The target is a bacterial peroxiredoxin, or possibly one domain of it. Its site combines a helical surface with neighboring strands and loops, mixing leucines and methionines with polar and charged side chains.

Target sequence: MKLLILVNSDQHLEHVLGIARAAANKKHEVMIFTMDEGVRLLASASFIELAGLANLSMSICKHSAERLEIGLEDLPEEITVGSQLQNALMAHEADRMVVF

Starting nanobody: QVQLVESGGGLVQAGGSLRLSCAASGFTIGLYTVGWYRQAPGKQRELVAAITSDGVPMYADFVEGRFTISRGNAKNTVYLQMNSLSVEDTAVYYCATINPFRPPSENNYWGQGTQVTVSS

All structures and effects on binding here are computed, not measured. Numbering runs sequentially along each chain rather than by an antibody scheme. Substitutions are always in the binder, and each design is compared with its parent, the best design so far.

True or false: serine in place of Thr52, leucine in place of Val56 and asparagine in place of Pro104 would boost affinity? True, predicted affinity goes up, and this design becomes the parent. In CDR2, Ser52 trades packing for a hydrogen bond to target His92, while Leu56 still rests against that ring. In CDR3, Asn104 only grazes the target, and Arg102 swaps a hydrogen bond to target Ser57 for a salt bridge to target Glu29. No single substitution can claim the gain.

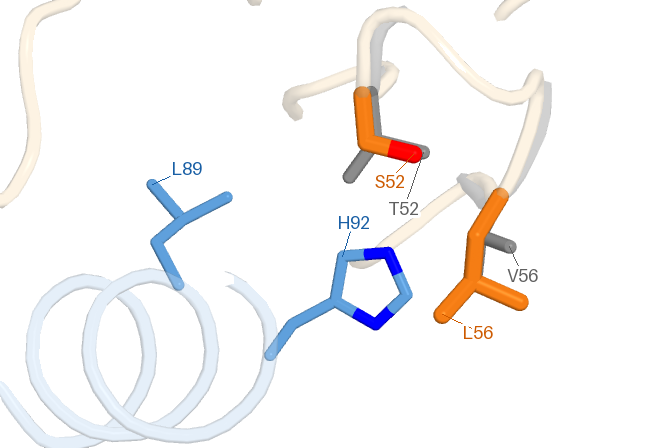
Serine in place of Thr52 and leucine in place of Val56 near target Leu89 and His92, with old side chains gray, new ones orange and target residues blue. These views use one predicted model apiece and draw its polar contacts as dashes; a bond that most other predictions lack is treated as absent in the text.

What is the expected outcome of threonine in place of Leu56? Probably unchanged binding, so the parent stays. Both side chains lie against target His92, suggesting that this contact tolerates a smaller, more polar residue.

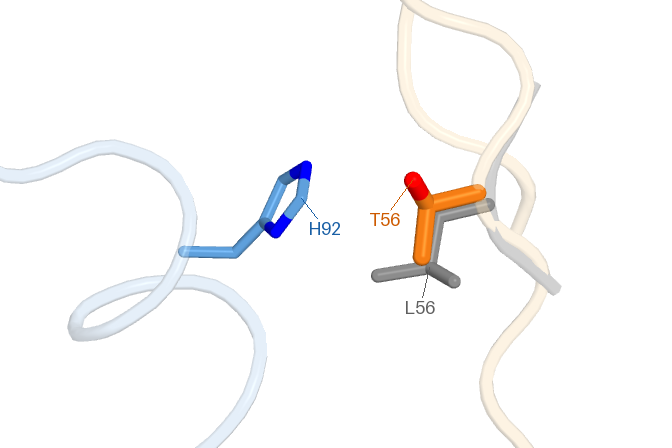
Threonine in place of Leu56, beside target His92.

Assume isoleucine in place of Phe101 and lysine in place of Arg102. Is binding predicted to drop? No, it is predicted to stay level, and the parent is kept. Phe101 fills a broad pocket that includes target Lys2, Glu29, Met31, Met90 and Glu93. Isoleucine retains only target Lys2, Met31 and a backbone hydrogen bond to Ser57, while lysine loses the salt bridge. New contacts may compensate: binder Pro103 reaches target Gln86 and Met90, and binder Asn104 bonds to target Thr80.

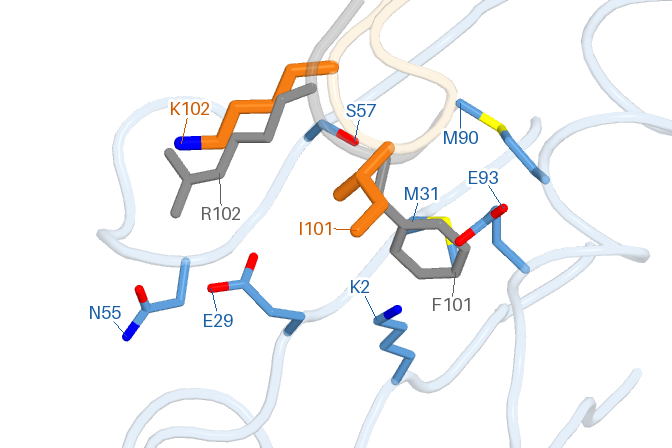
Isoleucine in place of Phe101 and lysine in place of Arg102, with target Lys2, Glu29, Met31 and Ser57.

True or false: phenylalanine in place of Asp54, isoleucine in place of Leu56 and proline in place of Asn104 would boost affinity? False; predicted affinity falls sharply. Losing Asp54's hydrogen bond to target His92 may matter, but the binder cannot be placed reliably, so contacts cannot settle the cause.

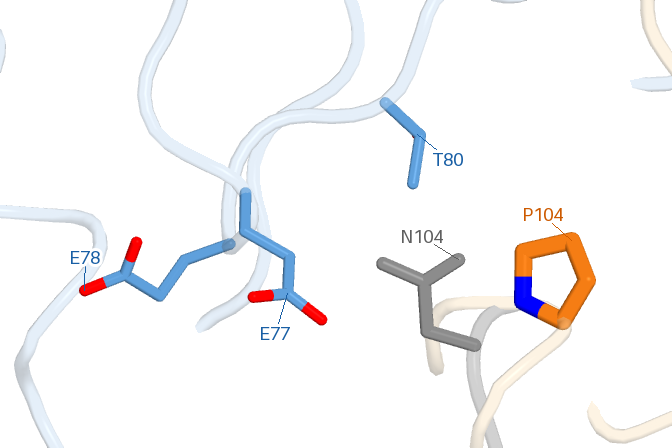
Proline in place of Asn104, with target Glu77, Glu78 and Thr80.

What is expected from tyrosine in place of Pro103? Probably diminished binding. Proline sits against target Met31 and Thr80, whereas tyrosine meets target Gln86 instead, and the binder's framework Gln44 loses its hydrogen bond to target Lys62. Proline's rigid ring may help shape CDR3.

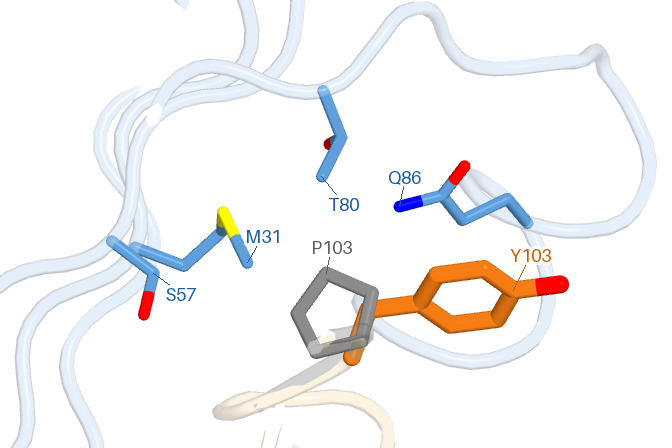
Tyrosine in place of Pro103, with target Met31, Thr80 and Gln86.

Assume arginine in place of Leu56, leucine in place of Phe101 and asparagine in place of Pro103. Is binding predicted to drop? Yes, steeply. The parent's contacts with target His92, the pocket and target Thr80 are all at stake, and no dependable bound structure emerges to show which matters most.

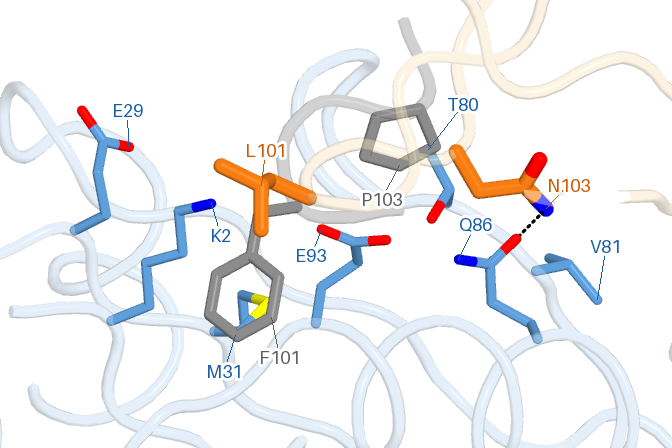
Leucine in place of Phe101 and asparagine in place of Pro103, with target Lys2, Met31 and Thr80.

True or false: valine in place of Pro100 would boost affinity? True, computed affinity rises, and Val100 is carried forward. Like proline, it nestles against target Leu89, Met90 and Glu93, although binder Ile98 loses touch with target Leu89. The contacts alone do not explain the gain; a branched side chain or freer backbone may fit this largely hydrophobic patch better.

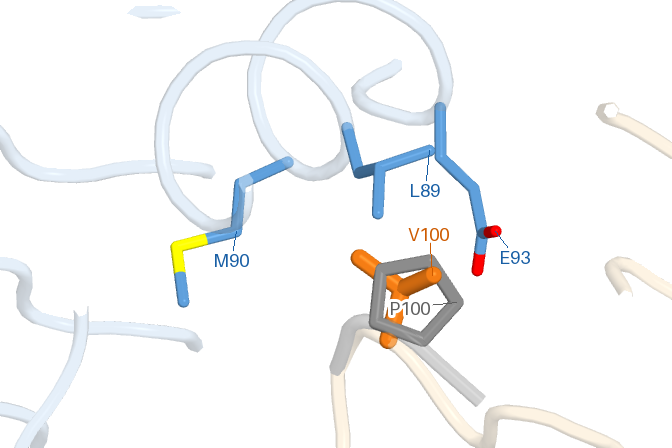
Valine in place of Pro100, with target Leu89, Met90 and Glu93.

What is the expected outcome of proline in place of Val100 and leucine in place of Phe101? Probably much weaker binding. Pro100 now keeps only target Glu93, and Leu101's packing shrinks to target Lys2 and Met31. Binder Pro103 also leaves target Met31 and Thr80, suggesting that the pair unseats much of the loop.

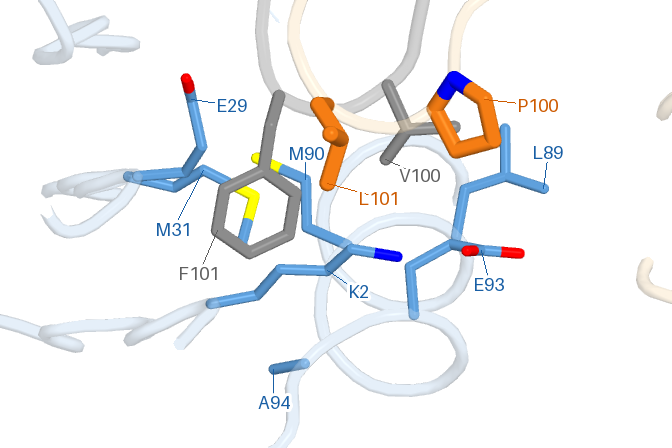
Proline in place of Val100 and leucine in place of Phe101, with target Met31, Leu89, Met90 and Glu93.

Assume valine in place of Leu56, asparagine in place of Phe101 and proline in place of Asn104. Is binding predicted to drop? Yes, by a wide margin. Val56 still meets target His92, but small, polar Asn101 merely skims the pocket, probably burying too little hydrophobic surface. Pro104 leans on target Thr80 but cannot donate asparagine's hydrogen bond to the backbone of target Glu78.

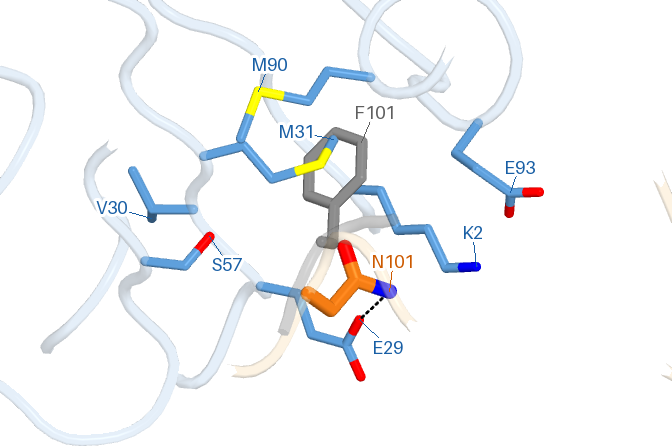
Asparagine in place of Phe101, with target Lys2, Glu29, Met31 and Ser57.

True or false: leucine in place of Phe101, glycine in place of Arg102 and proline in place of Asn104 would boost affinity? False; modelled affinity drops greatly. Leu101 holds only target Met31, and Pro104 again forfeits the bond to target Glu78. Arg102 makes little contact in this parent, so any harm from glycine may come through a looser loop.

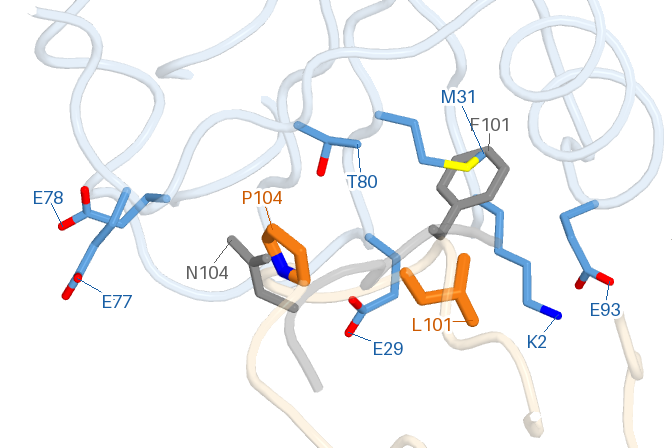
Leucine in place of Phe101 and proline in place of Asn104, with target Met31, Glu78 and Thr80.

What is expected from tyrosine in place of Phe101, glutamate in place of Pro103 and isoleucine in place of Asn104? Probably far weaker binding. Tyr101 gains a hydrogen bond to the backbone of target Met90, and Glu103 gains one to target Thr80. Yet tyrosine covers less of the pocket, and Ile104 finds no lasting partner. The new bonds apparently cannot repay these losses.

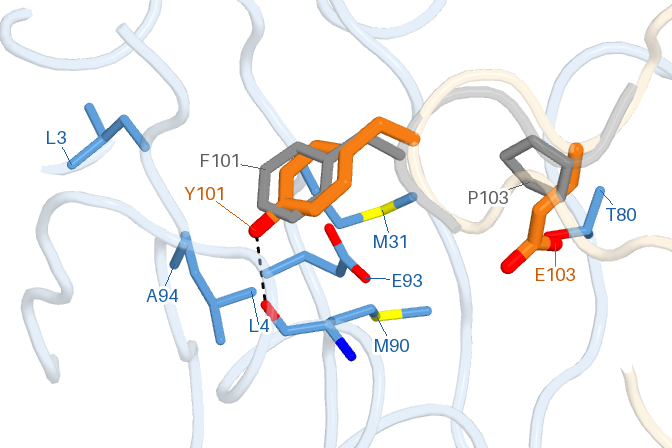
Tyrosine in place of Phe101 and glutamate in place of Pro103, with target Met31, Thr80 and Met90.

Assume proline in place of Leu56. Is binding predicted to drop? Yes, it is. Proline scarcely reaches target His92, which valine, leucine and threonine all contact, and its constrained backbone may also distort CDR2.

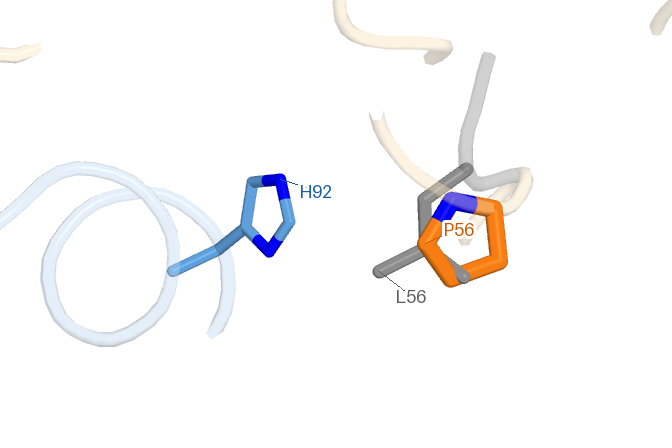
Proline in place of Leu56, beside target His92.

True or false: threonine in place of Ser52 and leucine in place of Phe101 would boost affinity? True, predicted affinity goes up, giving a new parent. Ser52 only brushes target His92 by this stage, and threonine restores packing there. Leu101 covers less than phenylalanine but holds target Lys2, Glu29, Met31 and Glu93, plus the backbone bond to Ser57. Binder Pro103 shifts from target Met31 to Gln86 and Met90. Earlier Leu101 designs each also altered Val100, Arg102 or Pro103, so leucine may depend on those neighbors, though its effect cannot be separated from threonine's.

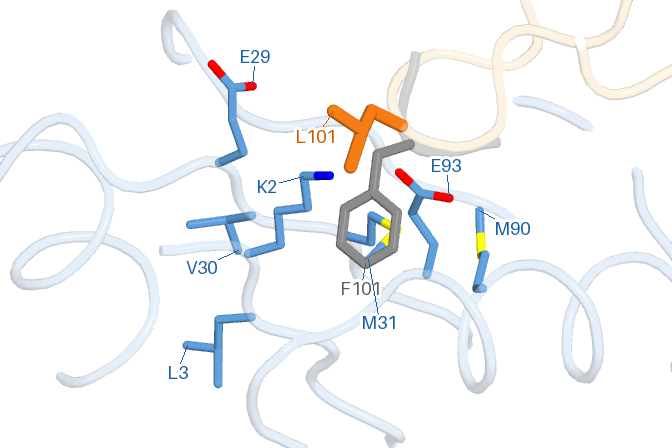
Leucine in place of Phe101, with target Lys2, Glu29, Met31 and Glu93.

What is the expected outcome of isoleucine in place of Thr33, phenylalanine in place of Val100 and lysine in place of Arg102? Probably greatly diminished binding. Ile33, in CDR1, picks up target Glu93. Bulky Phe100 spreads to target Met31 and Gln86, perhaps displacing binder Leu101, which loses target Lys2 and Glu93. Lysine keeps neither arginine's salt bridge to target Glu29 nor its hydrogen bond to target Asn55.

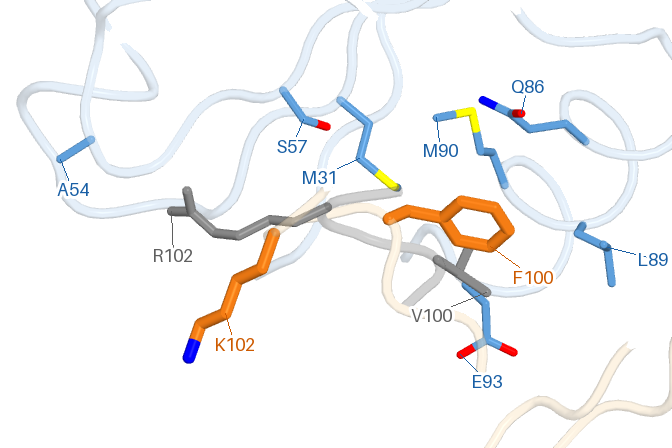
Phenylalanine in place of Val100 and lysine in place of Arg102, with target Met31, Ser57, Gln86 and Met90.

Assume arginine in place of both Ser53 and Asp54, and asparagine in place of Pro103. Is binding predicted to drop? Yes. Position 53, previously unengaged, forms a salt bridge with target Glu93 but approaches the like charge of target Lys2. Arg54 loses the bond to target His92, and Asn103 abandons target Thr80, Gln86 and Met90 for Glu78.

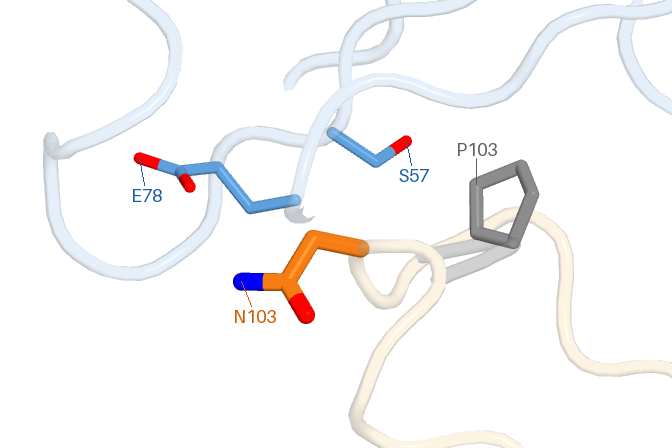
Asparagine in place of Pro103, with target Ser57 and Glu78 and the old binder overlaid on the new pose.

True or false: asparagine in place of Pro103 and proline in place of Asn104 would boost affinity? False; computed affinity goes down. Asn103 takes over Asn104's bond to the backbone of target Glu77, but Pro104 cannot keep the hydrogen bond to target Thr80. The backbone bond to target Ser57 passes from binder Leu101 to Val100, suggesting that the loop slips by one residue.

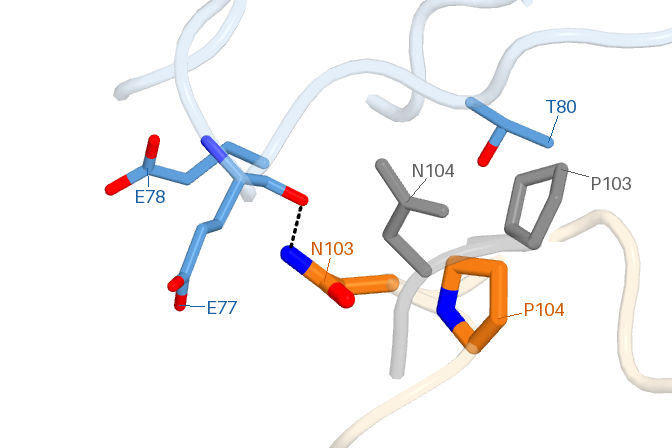
Asparagine in place of Pro103 and proline in place of Asn104, with target Glu77, Glu78 and Thr80 and the old binder overlaid on the new pose.

What is expected from arginine in place of Asp54 and asparagine in place of Pro103? Probably diminished binding. Arg54 gives up target His92, while Asn103 exchanges proline's packing for contact with target Glu78 and a bond to the backbone of target Ala51. Target Ser57 again switches to binder Val100. All three Asn103 designs from this parent share that shift, which implicates the loss of proline without isolating it.

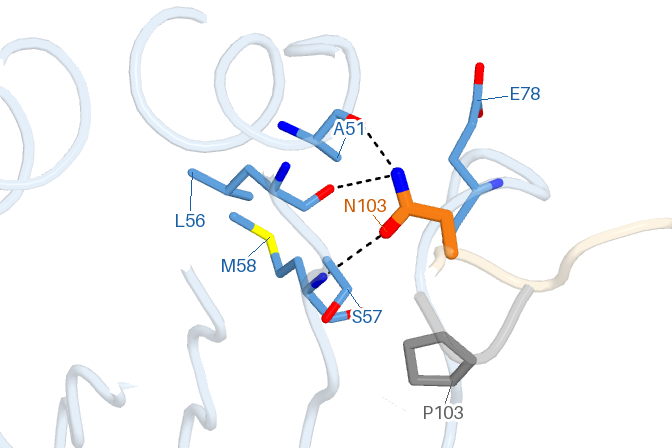
Asparagine in place of Pro103, with target Ala51, Ser57 and Glu78 and the old binder overlaid on the new pose.

The best design overall, predicted to bind far better than the start, carries Leu56, Val100, Leu101 and Asn104, with the original Thr52 restored.

Final sequence: QVQLVESGGGLVQAGGSLRLSCAASGFTIGLYTVGWYRQAPGKQRELVAAITSDGLPMYADFVEGRFTISRGNAKNTVYLQMNSLSVEDTAVYYCATINVLRPNSENNYWGQGTQVTVSS

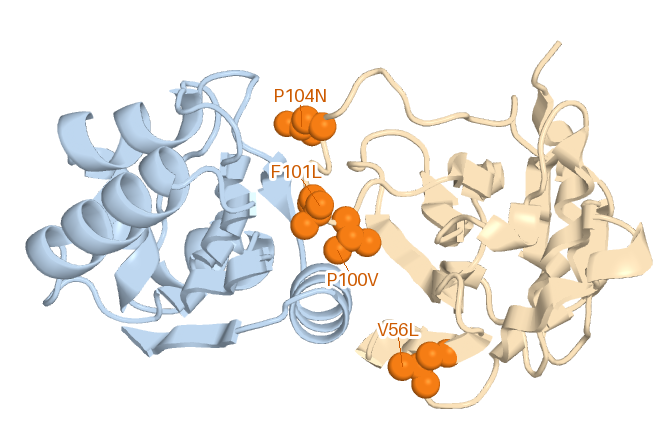
The final complex, with the target pale blue, the binder pale orange and side chains that differ from the start as orange spheres.

The predictions favor a binder that surrounds target His92 with Thr52, a hydrogen-bonding Asp54 and a side chain such as leucine or threonine at 56. Binder Leu47, Ala50 and Met58, never varied, cover the adjoining helical surface. In CDR3, they favor compact, hydrophobic valine at 100 and a hydrophobic pocket filler at 101, either phenylalanine or, with its neighbors intact, leucine. Arginine at 102 pairs with target Glu29, proline at 103 appears to keep the loop aligned, and asparagine at 104 bonds to target Thr80 and the nearby backbone.

They disfavor proline at 56 and replacing Pro103. On the less certain evidence of combined substitutions, they also disfavor losing Asp54, a bulky residue at 100, a small polar one at 101 and proline at 104.